The target was a DUF4387 domain-containing protein from the bacterial phylum Pseudomonadota. The site was a mostly helical patch, bordered by a strand and the C-terminal tail, and the binder was a nanobody.

Target sequence: MANLRDKVFKIRSKNAGPFTVTVDIFCRNQTNLKRILGLLDGDILSRLYNVEKDNFEIFEVPDLNVMKISFPRTHIQGSRLDRDMHGAQFAELLNEMELPDNF

Starting nanobody: EVQLVESGGGLVQPGGSLRLSCVGSGRTVRLLLVGWYRQAPGQEPEFLARITYYGTAKYADSVKGRFTISRDLAKSTVYLQMDYLKPEDTAVYYCNAVAAGEDTEAWGQGTQVTVSS

In silico complex, binder last:
Amino acid sequence: MANLRDKVFKIRSKNAGPFTVTVDIFCRNQTNLKRILGLLDGDILSRLYNVEKDNFEIFEVPDLNVMKISFPRTHIQGSRLDRDMHGAQFAELLNEMELPDNF
Amino acid sequence: EVQLVESGGGLVQPGGSLRLSCVGSGRTVRLLLVGWYRQAPGQEPEFLARITYYGTAKYADSVKGRFTISRDLAKSTVYLQMDYLKPEDTAVYYCNAVAAGEDTEAWGQGTQVTVSS
């Protein structure tokens, strides 16, 4: 069973200040980017990150084959549930996401 | 491979409506990102709308409020509802998709829409 990490070049996340997270999905080429954009929408992201779907900002950087996702943190930086003060754990949730068969 | 077939084009008066369909067929047909484009003679192709597998839509500013994209996953079909049509909407309309298990983008052959009194 394939995970999202296996179907893209890499996924990186970071804090953009204490209240915002940015996640970058680096895709291998434009077809790969379009497939990822077709799969990852606000409903899936809302369930994954426990953030209202309208609070996600999704951007494409086509020249770099990147999908960029920005959203508010659901836990204050430094809380017990925030075990990664640099925000890298948000990328790991996407990396470990299981893909549908034959993606 | 996936094949796409557009239908629903035709002649309509200004202010009228049309609903275009894009049907996917092939060995395994799970369309992920599906979009509609149009091209008038002598013009570059124009993006109109796209829809994700789970139904999130995005529209070009030129058609926002008049065109609605939707899909039926069970039928592997994506629709473009076009309302308040204007003569400048006259073009050949194409659907485009990337599918699960496919490494390439697929295009339909197009359906003509003509808006004229």

Every structure and effect described here came from computational prediction, not from measurement. Numbering is sequential along each chain and follows no antibody scheme.

At the start, the binder's CDR1 laid Leu32 and Leu33 against the helix around target Gly38. CDR2 reached target Asp41, Ile44 and Glu60, while acidic side chains in CDR3 paired with target Lys34 and Arg35. Each round mutated the running best, initially this design.

In round 1, the sequence containing aspartate 103 to leucine was predicted to bind more loosely. Binder Asp103 had formed a salt bridge with target Arg35, which leucine could not supply, and the variant found no reliable pose.

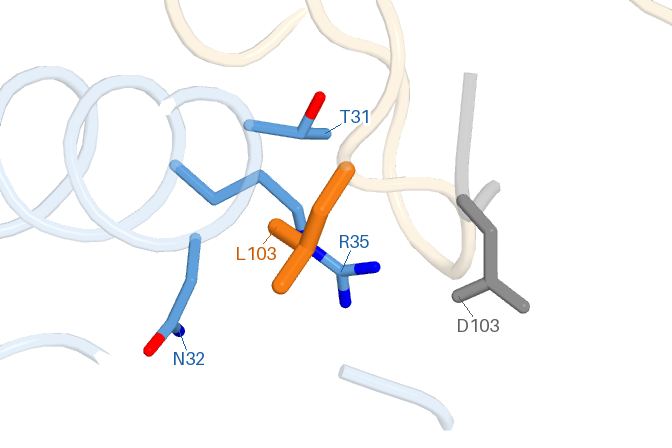
Aspartate 103 to leucine overlaid on the earlier pose, with the old side chain gray, the new one orange, and target Thr31, Asn32 and Arg35 blue. These views use one predicted model apiece and draw its polar contacts as dashes; some don't hold up in repeat predictions, and the text doesn't count them.

Round 2 changed tyrosine 53 to arginine, and the running best remained the better predicted binder. Tyr53 had shared a backbone hydrogen bond with target Gly38. Arginine could make the same bond, so that contact did not explain why the variant's placement became uncertain.

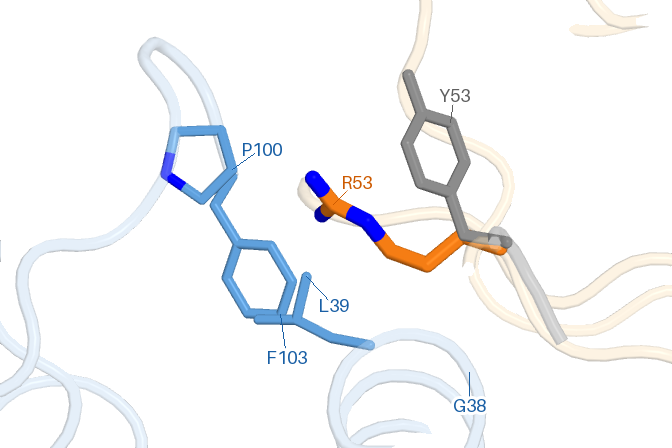
Tyrosine 53 to arginine in the earlier pose, with target Gly38 and Leu39.

In round 3, leucine 33 to histidine with glutamate 105 to threonine reduced modelled engagement. Leu33 had rested on target Lys34 and Gly38, and Glu105 had paired with that lysine's charge. Either loss could have left the complex without a clear pose.

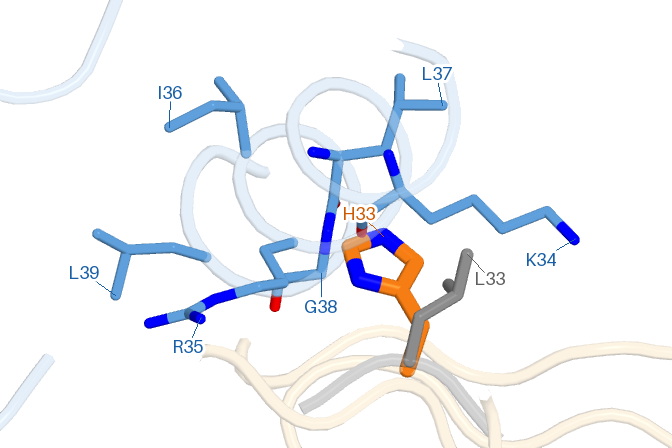
Leucine 33 to histidine in the earlier pose, with target Lys34 and Gly38.

The round 4 sequence, containing tyrosine 54 to aspartate and glycine 101 to leucine, was expected to bind more loosely. Tyr54 had covered target Asp41 and Ile44, and Gly101 had bonded to the backbone of target Asn102. No dependable pose emerged, perhaps partly because the new acid repelled target Asp41.

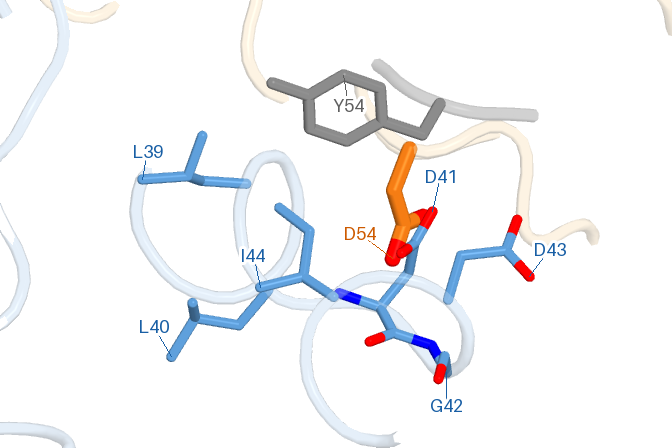
Tyrosine 54 to aspartate in the earlier pose, with target Asp41 and Ile44.

Round 5 combined threonine 52 to methionine with aspartate 103 to threonine, and the prediction favored the running best. The mutations removed a hydroxyl suited to hydrogen bonding with target Asp41 and the charge paired with target Arg35. The variant could not be placed reliably.

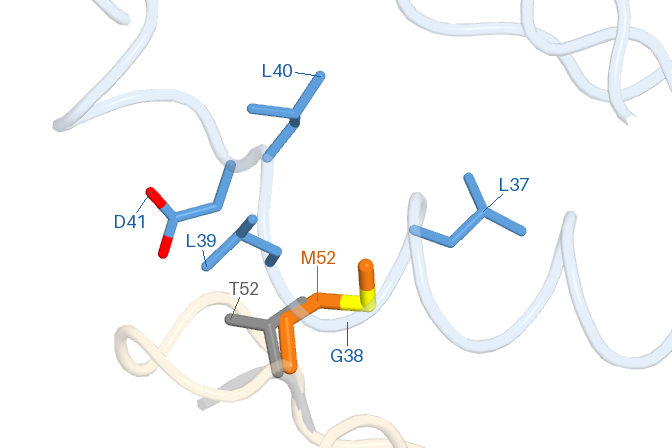
Threonine 52 to methionine in the earlier pose, with target Gly38 and Asp41.

In round 6, leucine 33 to isoleucine with tyrosine 54 to leucine lowered computed engagement and left the pose unresolved. Both replacements were hydrophobic, suggesting that shape mattered too, whether against target Lys34 and Gly38 or against target Asp41 and Ile44.

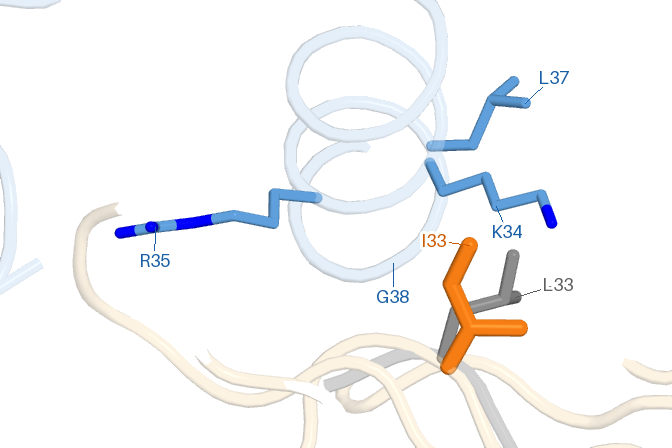
Leucine 33 to isoleucine in the earlier pose, with target Lys34 and Gly38.

The round 7 sequence, containing tyrosine 53 to histidine and glycine 101 to serine, was predicted to bind about as tightly. Its pose differed, however. In place of backbone bonds to target Gly38 and Asn102, His53 lay against target Phe59 and Ser101 grazed target Leu64 and Lys68. This said little about the original site, and the running best was kept.

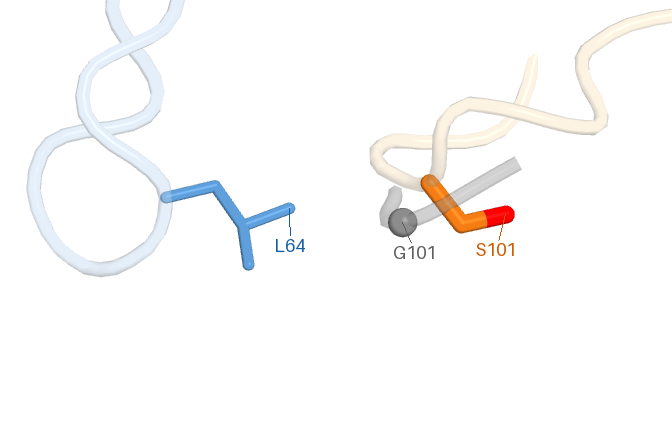
Glycine 101 to serine with target Leu64, the old binder overlaid on the new pose.

Round 8 tried arginine 50 to lysine with threonine 52 to isoleucine, and of the two designs the running best was the better modelled binder. Arg50 had formed a salt bridge with target Glu60, and Thr52 a hydrogen bond with target Asp41. Lysine's shorter reach or the missing hydroxyl may have unsettled the pose.

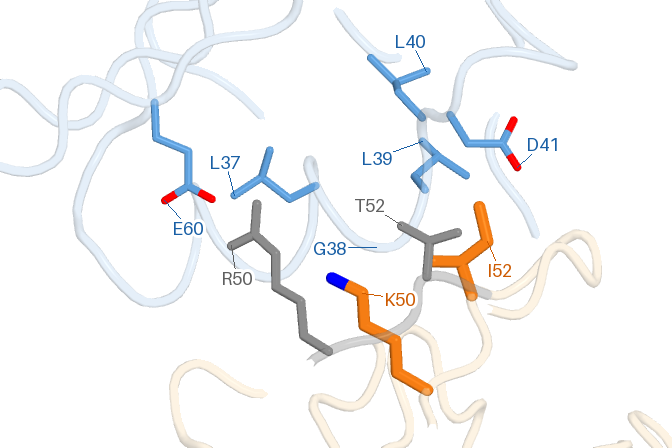
Arginine 50 to lysine and threonine 52 to isoleucine, with target Asp41 and Glu60.

In round 9, threonine 52 to serine with threonine 104 to isoleucine weakened predicted engagement and gave no trustworthy pose. Thr52 had nestled against target Gly38 and Asp41, whereas Thr104 only brushed target Thr31. Serine's missing methyl group may have mattered, though neither mutation was tested alone.

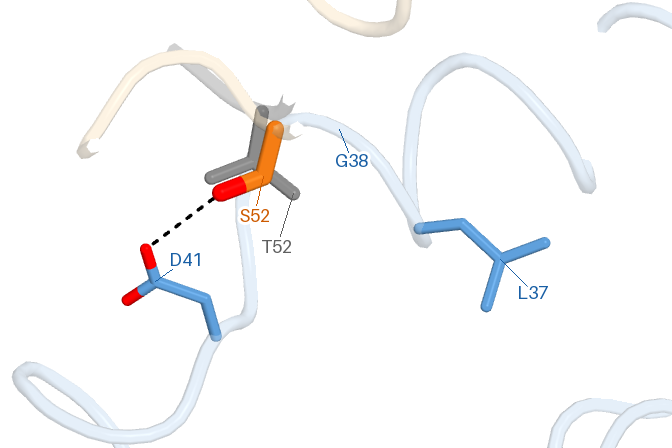
Threonine 52 to serine, with target Leu37, Gly38 and Asp41.

The round 10 sequence, containing tyrosine 53 to leucine and glutamate 105 to aspartate, was predicted to bind more tightly and became the running best. Leu53 kept the backbone bond to target Gly38, so that bond needed no aromatic ring. The shorter Asp105 gave up packing against target Lys34 but retained the salt bridge, and binder Lys58 gained one with target Glu60. The two mutations' contributions could not be separated.

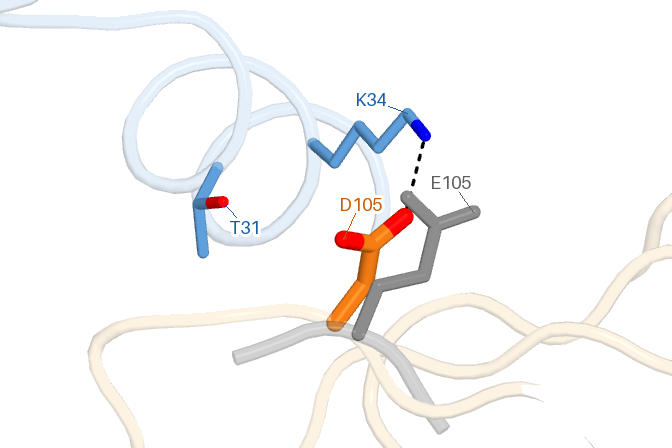
Glutamate 105 to aspartate, with target Thr31 and Lys34.

Round 11 paired alanine 100 to tyrosine with glutamate 102 to serine, and the variant, as the better predicted binder, was carried forward. Ala100 had contacted target Asn102 and Phe103, and the larger ring also reached target Pro100. Ser102 lost its predecessor's backbone hydrogen bond to target Arg35, but binder Ala99 picked one up. Broader coverage of the tail plausibly helped offset another lost bond, between binder Thr56 and target Asp41.

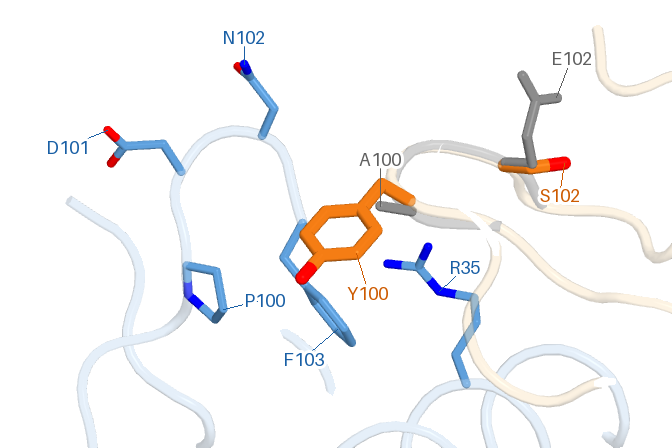
Alanine 100 to tyrosine and glutamate 102 to serine, with target Arg35, Pro100, Asn102 and Phe103.

In round 12, arginine 30 to lysine with arginine 50 to methionine reduced computed engagement. Arg30 had only skimmed the target's tail, and neither new residue held a steady contact. Binder positions 50 and 58 both lost their salt bridges to target Glu60, the likelier cause.

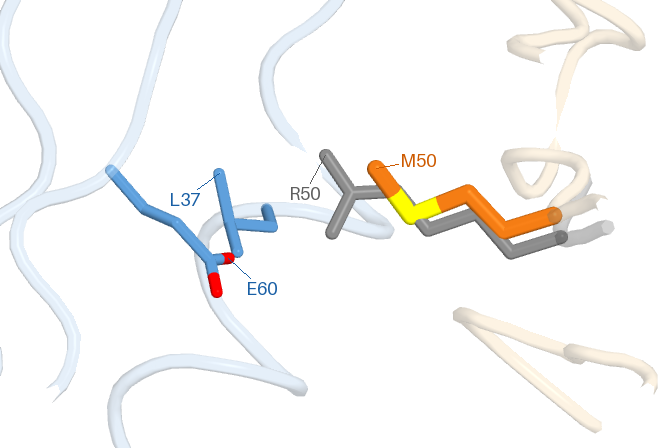
Arginine 50 to methionine, with target Leu37 and Glu60.

The round 13 sequence, containing glycine 101 to aspartate alone, was expected to bind far more loosely. Gly101 had lightly touched target Arg35, Asn102 and Phe103, and aspartate grazed only the first two. Target Arg35 lost its bond to binder Ala99 but gained bonds to binder Tyr100, Ser102 and Asp103, so contacts explained the drop poorly. Glycine may have allowed a loop shape that a side chain strained.

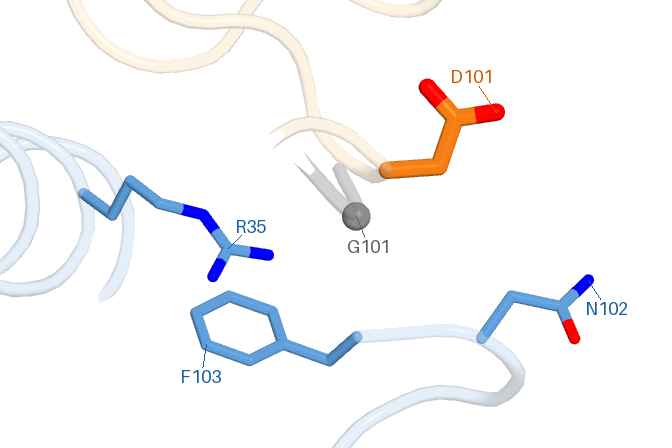
Glycine 101 to aspartate, with target Arg35, Asn102 and Phe103.

Round 14 introduced leucine 33 to tyrosine and lysine 58 to arginine, and the running best kept the better predicted affinity. Tyr33 still met target Lys34 but no longer Gly38, and Arg58 failed to preserve the salt bridge with target Glu60. Despite gains elsewhere, binder Leu53 lost its bond to target Gly38 and binder Tyr54 left target Ile44, as though the bulky ring had displaced CDR2.

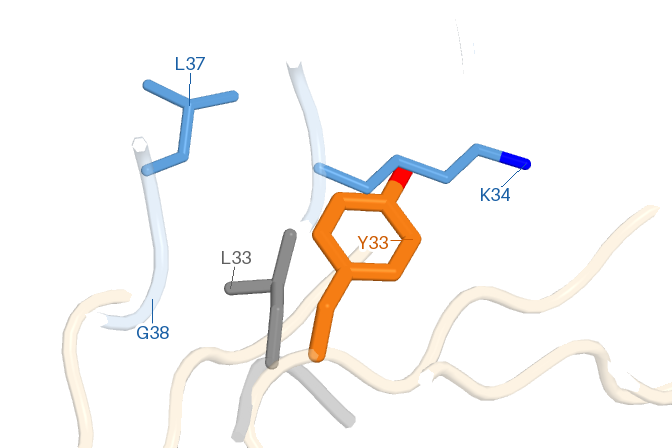
Leucine 33 to tyrosine, with target Lys34, Leu37 and Gly38.

In round 15, aspartate 103 to threonine improved modelled engagement and was kept. Both residues merely brushed target Thr31, but binder Leu33 gained packing against target Leu37, suggesting an indirect benefit. Unlike in rounds 1 and 5, Asp103 had no salt bridge with target Arg35 to lose, which may have made it replaceable.

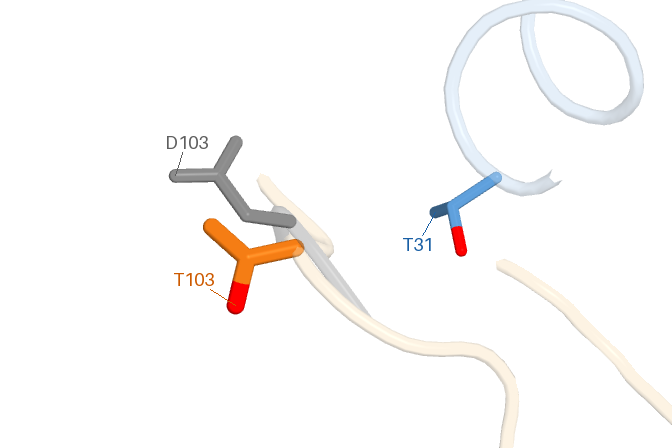
Aspartate 103 to threonine, with target Thr31.

The round 16 sequence, containing arginine 50 to lysine and glycine 101 to tryptophan, was predicted to bind much more loosely. Lys50 preserved the salt bridge with target Glu60, while Trp101 made only glancing contacts. Although some contacts formed elsewhere, binder Leu32, Leu33 and Asn96 lost their holds on target Phe103, Leu37 and Lys34, respectively. Tryptophan's bulk was the likelier cause, but it was not isolated.

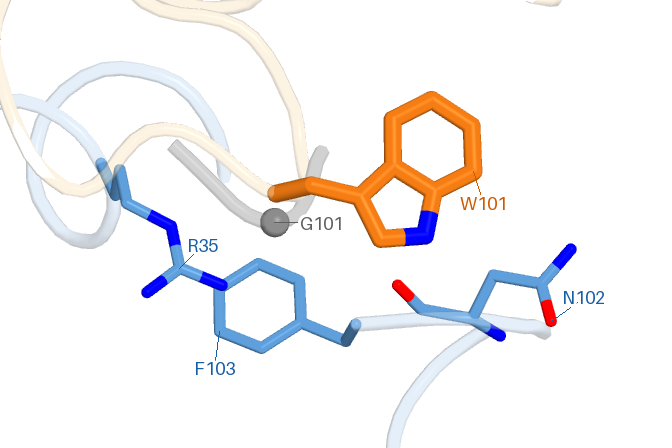
Glycine 101 to tryptophan, with target Arg35, Asn102 and Phe103.

Round 17 joined leucine 33 to glutamine with threonine 56 to methionine, and the running best was by far the better computed binder. Thr56 had scarcely reached target Asp41, whereas Leu33 had sat against target Lys34, Leu37 and Gly38. A polar amide probably suited that nonpolar packing poorly, though no firm pose was available to check.

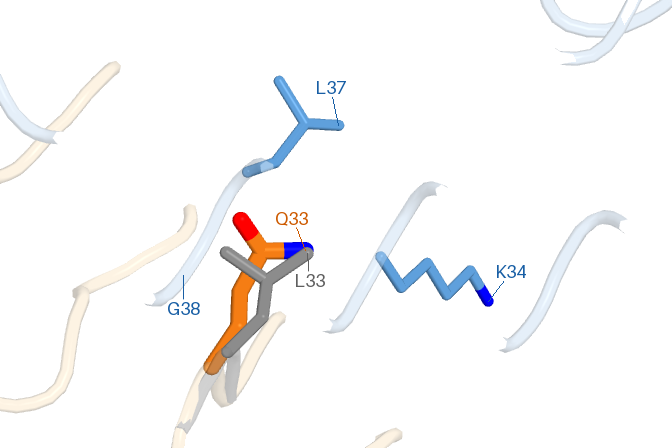
Leucine 33 to glutamine, with target Lys34, Leu37 and Gly38.

In round 18, threonine 52 to leucine with glycine 101 to glutamate sharply reduced predicted engagement, leaving the placement uncertain. Leucine may have crowded threonine's spot against target Gly38 and Asp41, while glutamate again put an acid where glycine had skirted the target's tail.

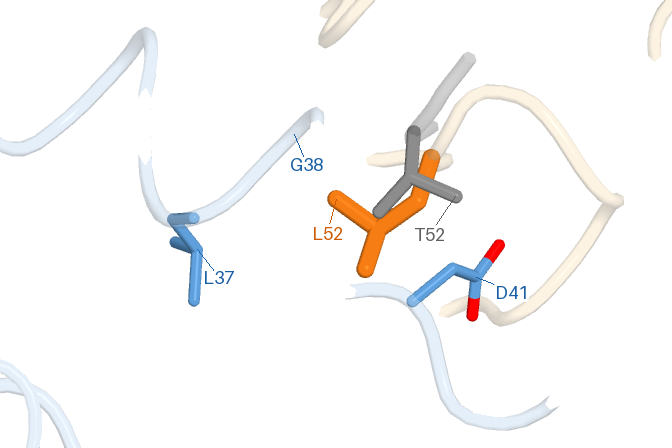
Threonine 52 to leucine, with target Leu37, Gly38 and Asp41.

The round 19 sequence, containing threonine 52 to tyrosine and tyrosine 54 to lysine, was expected to bind far more loosely and had no convincing pose. Lysine might have paired with target Asp41, but it removed the ring covering that residue and target Ile44. Tyrosine was probably also too large for threonine's place beside target Gly38.

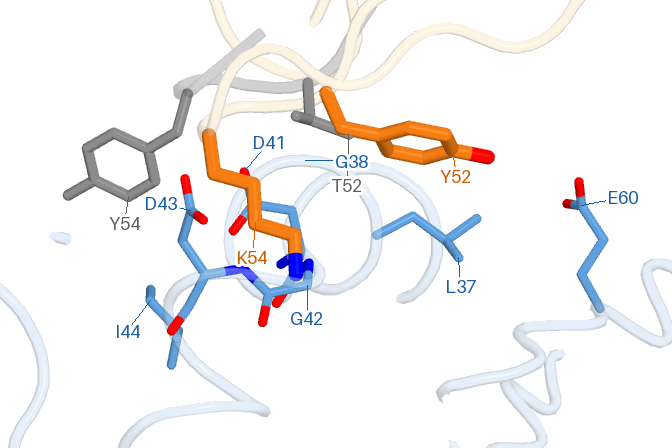
Threonine 52 to tyrosine and tyrosine 54 to lysine in the earlier pose, with target Gly38, Asp41 and Ile44.

The best design overall came from round 15. It carried tyrosine 53 to leucine, alanine 100 to tyrosine, glutamate 102 to serine, aspartate 103 to threonine and glutamate 105 to aspartate. It was predicted to bind far better than the start, with moderate confidence in its interface.

Final nanobody: EVQLVESGGGLVQPGGSLRLSCVGSGRTVRLLLVGWYRQAPGQEPEFLARITLYGTAKYADSVKGRFTISRDLAKSTVYLQMDYLKPEDTAVYYCNAVAYGSTTDAWGQGTQVTVSS

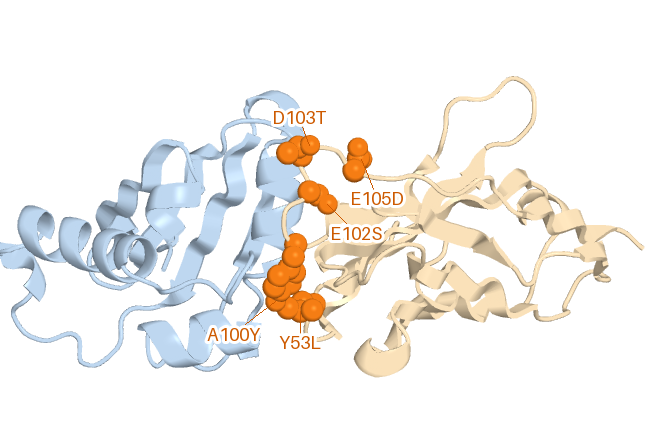
The final complex, with the target pale blue, the binder pale orange and the mutated side chains as orange spheres.

Overall, the predictions favored nonpolar packing along the target helix from Lys34 to Gly38, supplied by binder Leu32, Leu33 and Val98. In CDR2 they favored a compact threonine at 52, a backbone bond from Leu53 to target Gly38, and an aromatic ring at 54 over target Asp41 and Ile44. Polar partners flanked this patch: binder Arg50 and Lys58 met target Glu60, and binder Asn96 and Asp105 met target Lys34. The preferred CDR3 laid a tyrosine at 100 across the target's tail, kept glycine at 101, and took threonine at 103 once the salt bridge there had gone.

The predictions argued most directly against aspartate at binder position 101. On the less certain evidence of paired mutations, they also discouraged bulky residues there, replacing Leu33, Thr52 or Tyr54, and giving up the salt bridges to target Glu60.